User: The target is the nucleoid-associated protein JW886_01500 from Lactobacillales.

Target sequence: MMNMQSMMKQAQKLQKQMQASQEEIANTTFVGKSAQDLVTAEFTGERKLTSLTIKSDIIDPEDPDTLQDLVADAVNDALTQIEKITEQKMGKFSKGLPF

Starting antibody Fv, numbered sequentially along each chain: VH: EVQLVQSGAEVKKPGASVKVSCKASGYDFILVSIYWVRQAPGQGLEWIGEIIPSVDKTNFNEKFKSRATLTVDTSTSTAYLELSSLRSEDTAVYYCARGPYSDYWGQGTLVTVSS VL: DIQMTQSPSSLSASVGDRVTITCKASQNIWDQLAWFQQKPGKAPKGLIRSASTLLSGVPSRFSGSGSGTDFTLTISSLQPEDFATYYCQQYYRRPPTFGQGTKVEIK

Predicted complex (target, then binder):
């Protein structure tokens, strides 16, 4: 049976691990891409867009819908990657851990 | 604990090249970008560029783009800055820092360029 | 490039004082601003990300606020170890750029 002091130390260790994982994710750059890399979007793990790159070949004033779709694809690809890494690194903290 | 440990000080002549290493530990090296920043004596901070190890992508300050090379060795968790065609105004402390938030910094590498 | 301008360039303060440093961006950077501390001869140390998020291991007397173009770092009760130069950094657009620094001196 674990005493109160040991349980508090274990809880503090878990909190430190959670914060370190949050900071690592926040500081990660996620690169989302459309088909054929025509659009790429870079986000921090806090979902801040830091770069949007669009190849000139798809910039067509007569077809804005294609550009819009490719941008949405790149953006959502990056956001999906953030979601997956967050679950992978943070999911264990929400499920409880053995003592 | 996150640590960034850099190579030692360098003295170079104008026209030479320098290569500074930055060994990372305590986090998942491939996920987080490495910034390279320099500080000339008594001056502020100047971003040189970054490398994103997971996709091996580099971005540079245009001022340095023609002279700077950024690489990583993922097997040793080490990032490298190489700066060529050195001039006296390149004399500075060169830092590596973790990611766009610059939360952890290496100890710095003094590069002195003198004729 | 986005210019970052800090005010003041230096200040003198006593232990226990409340210190406020401002940082102004030349264009909207949303909340994509970090603060860090540098002591003479030492590497910088991160304090705050995303304008107001305190980094791990940073004392709670440090706080950040602001968005858009105007940002503030506050030290609620200055301690002897807080005498240093403080910098802001934007990471909204490449190249990331830094304020010129604010030197906080004793007295």
């Amino acid at each position: 049976m674990m005493n109160m002091q040991s349980m508090m130390k274990q809880a503090q260790k878990l909190q430190k691990q959670m914060q370190a994982s949050q900071e690592e994710i926040a500081n990660t750059t996620f690169v989302g891409k459309s088909a054929q890399d025509l659009v790429t979007a870079e986000f921090t793990g806090e979902r801040k867009l830091t770069s949007l790159t669009i190849k000139s070949d798809i910039i067509d004033p007569e077809d804005p819908d294609t550009l819009q779709d490719l941008v949405a694809d790149a953006v959502n690809d990056a956001l999906t990657q953030i979601e997956k890494i967050t679950e992978q690194k943070m999911g264990k903290f929400s499920k409880g851990l053995p003592f | 604990e996150v640590q960034l440990v850099q190579s030692g000080a360098e003295v170079k002549k104008p026209g030479a090249s320098v290569k500074v290493s930055c060994k990372a530990s305590g986090y998942d090296f491939i996920l987080v970008s490495i910034y390279w920043v320099r500080q000339a004596p008594g001056q502020g901070l100047e971003w040189i560029g970054e490398i994103i190890p997971s996709v091996d992508k580099t971005n540079f300050n245009e001022k340095f783009k023609s002279r700077a090379t950024l690489t990583v060795d993922t097997s040793t968790s080490t990032a490298y800055l190489e700066l060529s065609s050195l001039r006296s105004e390149d004399t500075a402390v060169y830092y590596c820092a973790r990611g766009p938030y610059s939360d952890y910094w290496g100890q710095g590498t003094l590069v002195t360029v003198s004729s | 490039d986005i210019q970052m301008t800090q005010s003041p360039s230096s200040l003198s303060a006593s232990v226990g004082d409340r210190v406020t440093i401002t940082c102004k961006a030349s264009q909207n950077i949303w909340d994509q601003l970090a603060w860090f501390q540098q002591k003479p001869g030492k590497a910088p140390k991160g304090l705050i990300r995303s304008a107001s998020t305190l980094l791990s291991g940073v004392p709670s007397r440090f706080s950040g606020s602001g968005s858009g173009t105007d940002f503030t770092l506050t030290i609620s009760s200055l301690q002897p170890e807080d005498f240093a130069t403080y910098y802001c950094q934007q990471y909204y657009r490449r190249p990331p750029t830094f304020g010129q620094g604010t030197k906080v001196e004793i007295k």

Model: All structures and outcomes here are computed predictions, with no measured affinities behind them.

User: What does heavy-chain D28Y/light-chain R49Q do?

Model: Predicted affinity falls sharply. Heavy-chain Asp28 forms a salt bridge with target Lys89, and light-chain Arg49 another with target Glu46. Both replacements are uncharged, and the mutant has no reliable pose. Losing either bridge could be responsible, so the starting design stays.

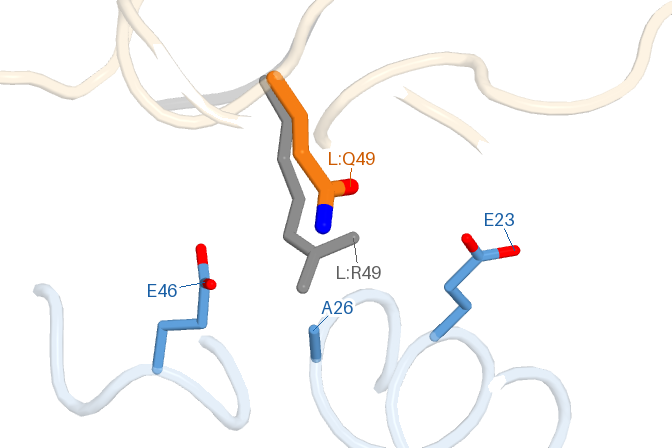
Light-chain R49Q, overlaid on the earlier pose near target Glu23, Ala26 and Glu46, with the old side chain gray, the new orange and target residues blue. The close-ups each come from a single predicted structure, whose polar contacts are dashed; the description keeps to bonds found in a majority of the models.

User: And heavy-chain Y27R?

Model: Predicted binding is much weaker. Tyr27 in CDR-H1 only grazes target Glu24, and with arginine the antibody cannot be placed confidently. So small a contact doesn't explain the drop; perhaps the ring supports the loop's shape.

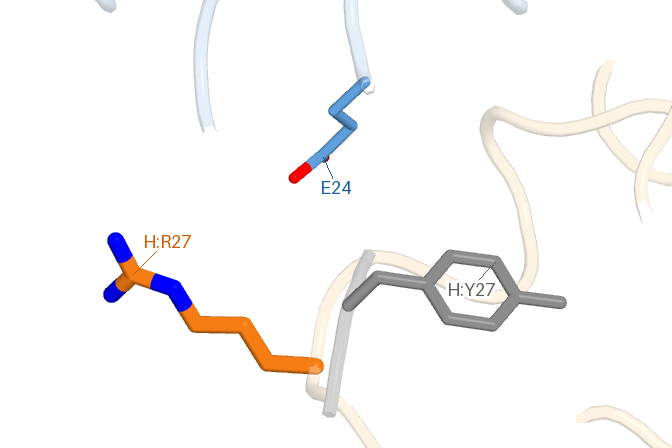
Heavy-chain Y27R, overlaid on the earlier pose beside target Glu24.

User: What about heavy-chain D28G/light-chain D31W?

Model: This mutant has far lower predicted affinity and no dependable pose. Heavy-chain Asp28 pairs with target Lys89, and light-chain Asp31 with target Lys48. Neither glycine nor tryptophan can offer a lysine that negative charge, though the two effects cannot be separated.

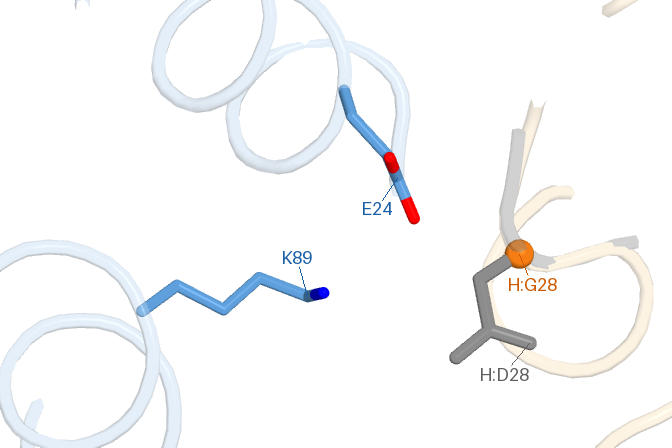
Heavy-chain D28G with target Glu24 and Lys89.

User: How does heavy-chain Y101A fare?

Model: Predicted affinity rises. Tyr101 in CDR-H3 packs against target Ala26, Asn27, Thr44 and Glu46 and makes several hydrogen bonds, of which alanine keeps only the backbone bond to Asn27. Elsewhere, heavy-chain Leu31 gains packing on target Lys89, light-chain Trp30 meets target Lys48, and light-chain Arg93 hydrogen-bonds to the target's Thr50 backbone. Removing the ring may let the other loops settle better. This becomes the best design so far.

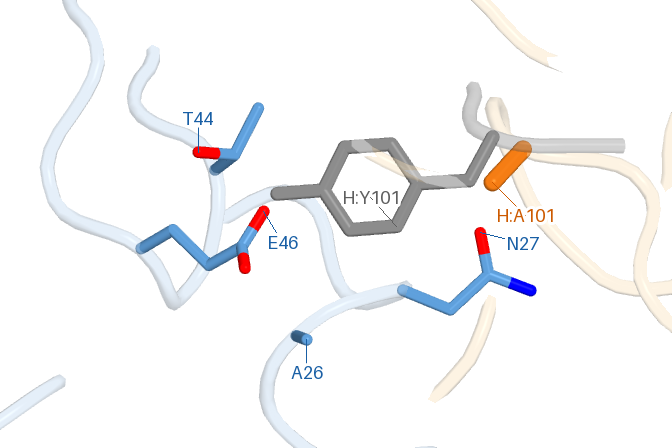
Heavy-chain Y101A with target Ala26, Asn27, Thr44 and Glu46.

User: What happens with heavy-chain Y27R on this new background?

Model: Again, predicted binding is far weaker. Tyrosine's light touch on target Glu24 gives way to an uncertain pose. Seeing this twice suggests that the position tolerates arginine poorly, despite the acid nearby.

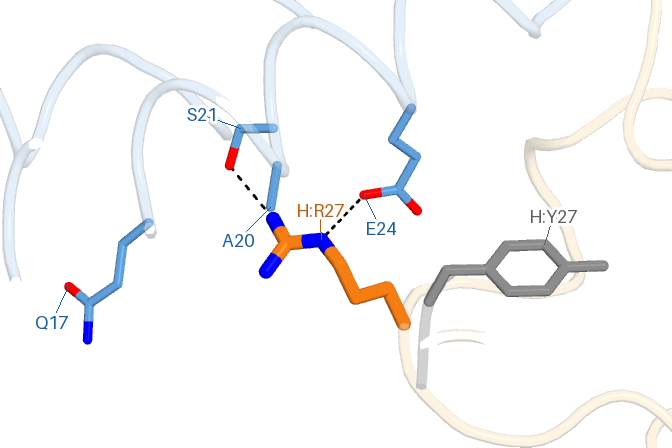
Heavy-chain Y27R with target Gln17, Ala20, Ser21 and Glu24.

User: And heavy-chain D28N/L31V?

Model: Predicted affinity is lower. Neutral Asn28 loses the salt bridge to target Lys89 and the backbone hydrogen bond to target Glu24. Leu31 packs against target Glu24, Thr28, Ile85 and Lys89, whereas the shorter valine only brushes Glu24, Thr28 and Thr29. New hydrogen bonds elsewhere apparently don't compensate, and either mutation could be the cause.

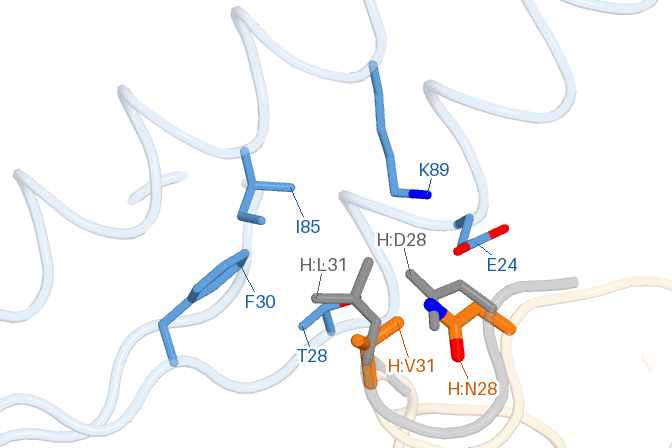
Heavy-chain D28N/L31V with target Glu24, Thr28, Phe30, Ile85 and Lys89.

User: What does light-chain Y92Q change?

Model: Predicted affinity holds about steady. This CDR-L3 position trades packing on target Lys48 for a hydrogen bond to the target's Leu49 backbone, while heavy-chain contacts shuffle around target Glu24 and Asn27. The exchange seems even, and Tyr92 stays.

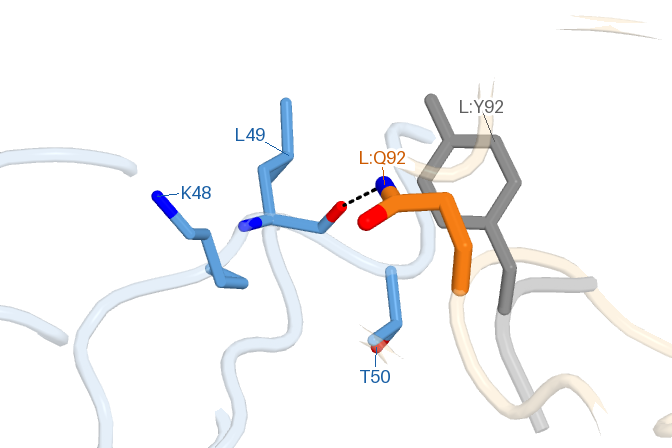
Light-chain Y92Q with target Lys48, Leu49 and Thr50.

User: How about light-chain Q32M?

Model: The mutant binds more strongly in the prediction. In CDR-L1, both glutamine and methionine pack against target Lys48, and the nonpolar methionine may better suit the lysine's hydrocarbon stem. The contacts alone don't show why: light-chain Trp30 loses its packing on that lysine, and heavy-chain Glu50 nears the like-charged target Glu42. Met32 joins the best design so far.

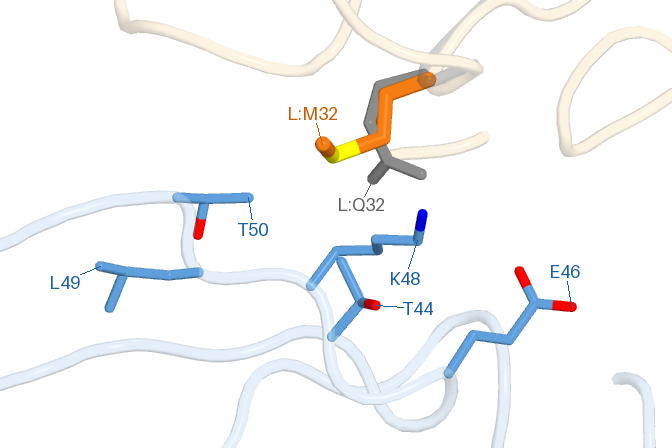
Light-chain Q32M with target Thr44, Glu46, Lys48, Leu49 and Thr50.

User: And light-chain L55Y?

Model: Predicted binding is essentially unchanged. Leu55 in CDR-L2 skims target Gln19 and Glu23, while the larger tyrosine packs on Glu23. Heavy-chain contacts are both gained and lost, including Leu31's packing on target Glu24 and Lys89, which goes. Leucine is kept.

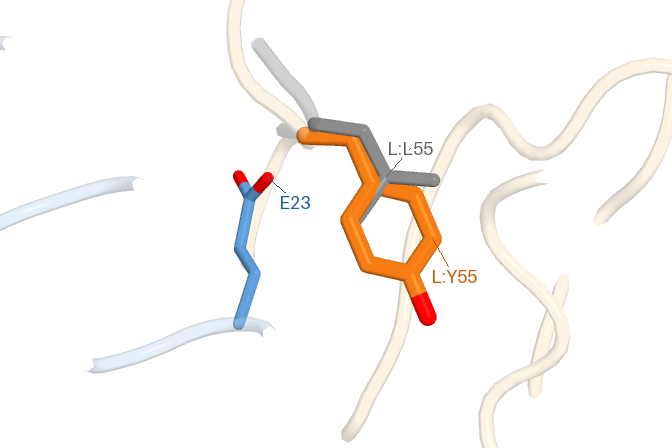
Light-chain L55Y beside target Glu23.

User: What about heavy-chain I52Q?

Model: Predicted affinity hardly moves. Ile52 in CDR-H2 rests on target Thr29, whereas glutamine makes only glancing contact with target Thr29, Val31 and Glu42. Heavy-chain Glu50 also moves away from Glu42, so reduced repulsion may offset the lost packing. Isoleucine remains.

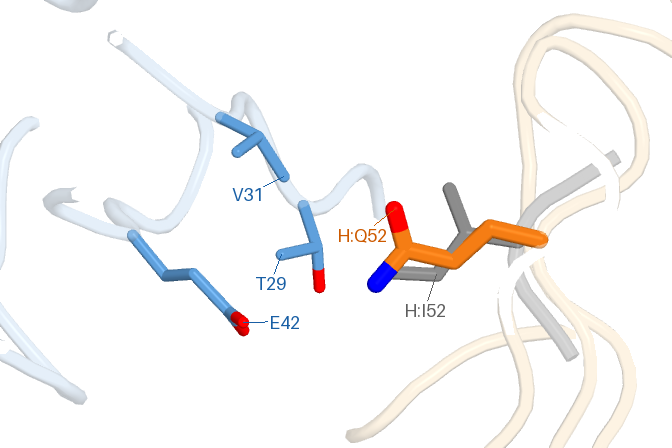
Heavy-chain I52Q with target Thr29, Val31 and Glu42.

User: What does heavy-chain G99D do?

Model: Predicted affinity falls steeply. Gly99 in CDR-H3 just touches target Asn27, and aspartate does little more, grazing Asn27 and Thr28. Heavy-chain Pro100 gains packing on target Thr44, but neighbouring Arg98 loses its backbone hydrogen bond to Asn27. Other mutants lose that bond harmlessly, so likelier causes are an unpaired charge or the loss of glycine's backbone freedom.

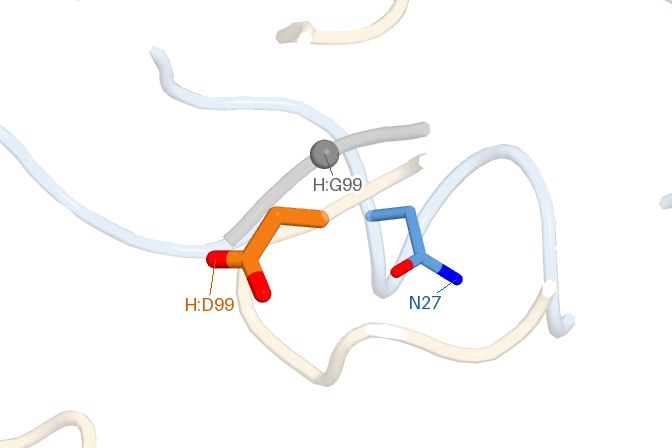
Heavy-chain G99D beside target Asn27.

User: And heavy-chain S102M?

Model: Predicted binding is stronger. Serine and methionine both make only marginal contact with target Asn27, so the benefit may be indirect. Heavy-chain Asp103 now packs on Asn27 and heavy-chain Glu50 draws away from target Glu42, although heavy-chain Leu31 loses its packing on target Ile85. This is now the best design so far.

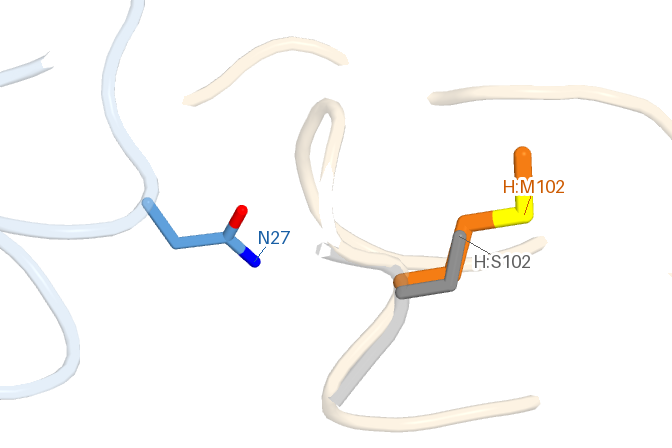
Heavy-chain S102M beside target Asn27.

User: How does light-chain S56Y do?

Model: Predicted affinity is about the same. Tyrosine keeps this CDR-L2 position's packing on target Gln19 and its backbone hydrogen bond to target Glu23. It reaches target Lys16 but gives up serine's side-chain bond to Glu23, plausibly an even trade. Serine stays.

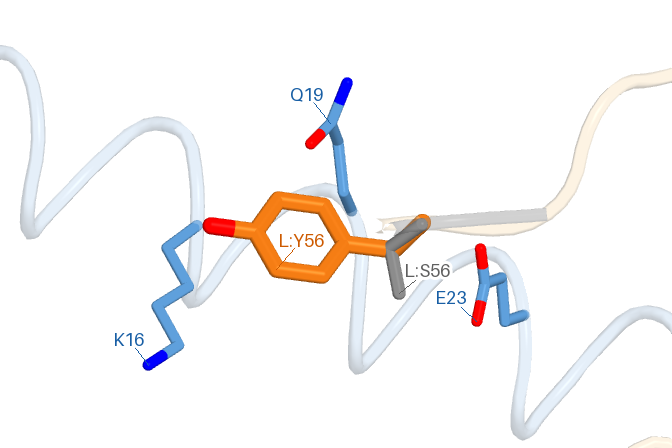
Light-chain S56Y with target Lys16, Gln19 and Glu23.

User: What about heavy-chain P53I/P100I?

Model: Predicted affinity is higher. Position 53 in CDR-H2 has no lasting target contact with either residue. In CDR-H3, Pro100 packs only on target Asn27, while Ile100 also reaches target Thr44 and Thr50 and forms a backbone-to-backbone hydrogen bond with Asn27. Unlike proline, isoleucine has a backbone NH to donate, and its branched side chain suits threonine methyl groups.

Elsewhere, heavy-chain Ile52 shifts from target Thr29 to Val31 and heavy-chain Leu31 regains target Ile85, while heavy-chain Arg98 and light-chain Ser56 each lose a hydrogen bond. Neither mutation is tested alone, so the gain belongs to the pair, and both carry forward.

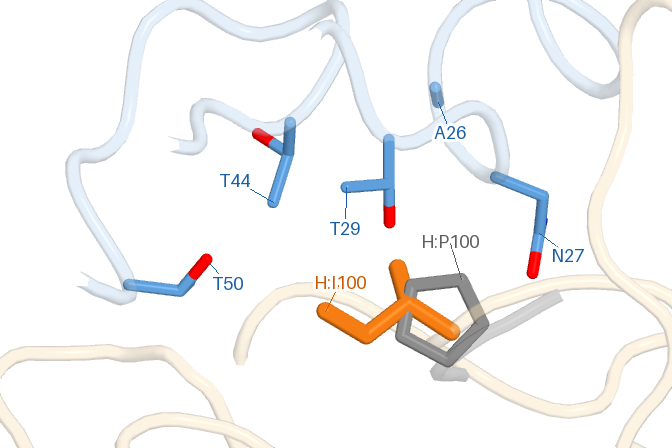
Heavy-chain P100I with target Ala26, Asn27, Thr29, Thr44 and Thr50.

User: And light-chain S50R?

Model: Predicted binding stays level. Ser50 in CDR-L2 scarcely reaches target Glu46, whereas arginine packs against it and forms a salt bridge. That also puts a positive charge near target Lys48, which may cancel the benefit. The mutation is not kept.

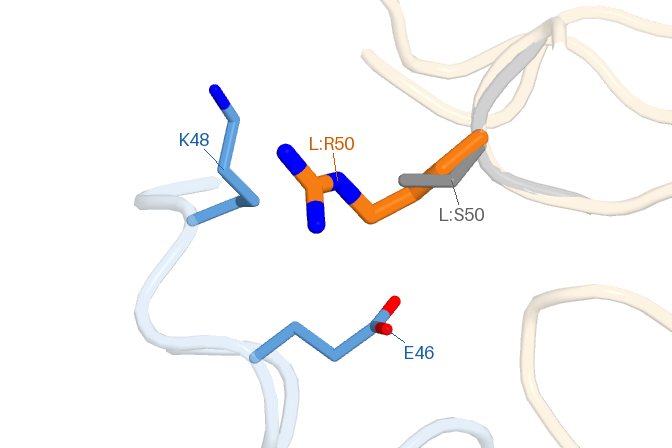
Light-chain S50R with target Glu46 and Lys48.

User: What does light-chain L55T do?

Model: There is no appreciable change in predicted affinity. Threonine, like leucine, only brushes target Glu23, though heavy-chain Tyr104 and light-chain Ser56 gain hydrogen bonds to it. With tyrosine also making little difference, this position seems tolerant. Leu55 stays.

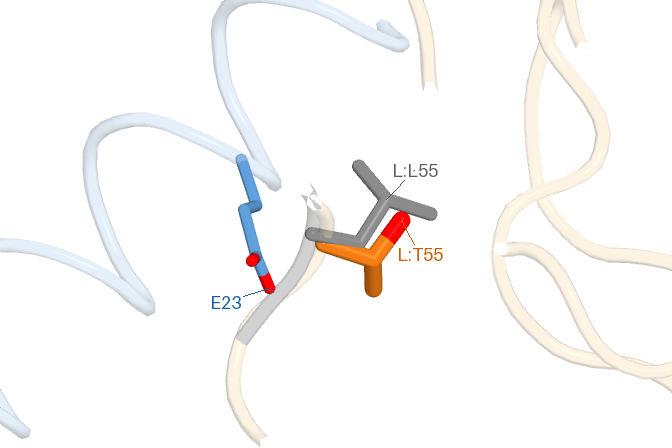
Light-chain L55T beside target Glu23.

User: Which design is best overall?

Model: It is the one with heavy-chain P53I/P100I/Y101A/S102M and light-chain Q32M. Its predicted binding is much stronger than the starting design's, and its interface is modelled with confidence.

Sequence: VH: EVQLVQSGAEVKKPGASVKVSCKASGYDFILVSIYWVRQAPGQGLEWIGEIIISVDKTNFNEKFKSRATLTVDTSTSTAYLELSSLRSEDTAVYYCARGIAMDYWGQGTLVTVSS VL: DIQMTQSPSSLSASVGDRVTITCKASQNIWDMLAWFQQKPGKAPKGLIRSASTLLSGVPSRFSGSGSGTDFTLTISSLQPEDFATYYCQQYYRRPPTFGQGTKVEIK

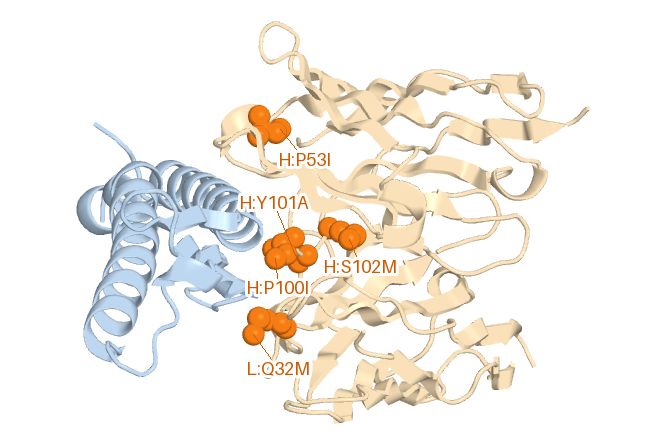
The whole final complex, with the target pale blue, the binder pale orange and side chains that differ from the start as orange spheres.

User: What does this target want from a binder?

Model: The predictions favor a CDR-H3 that holds target Asn27 through hydrogen bonds from the backbone of heavy-chain Ile100, Ala101 and Met102 and from the Asp103 side chain. They prefer glycine to aspartate at 99, small alanine to bulky tyrosine at 101, and methionine to serine at 102. Ile100, introduced together with Ile53, adds nonpolar packing on target Thr44 and Thr50.

Around that centre, the favored design matches the target's charges: heavy-chain Asp28 with Lys89, light-chain Asp31 with Lys48, light-chain Arg49 with Glu46, and heavy-chain Lys57 and light-chain Arg94 with Glu42. Nonpolar side chains supply the packing: heavy-chain Leu31 on target Thr28 and Ile85, heavy-chain Ile52 and Val55 on target Val31, and light-chain Met32 on target Lys48.

The predictions argue against arginine at heavy-chain 27 and aspartate at heavy-chain 99. Every mutant lacking heavy-chain Asp28 also has weaker predicted binding, though each carries a second mutation. Extra bulk or charge at light-chain 50, 55 and 56 brings new contacts but no clear predicted gain.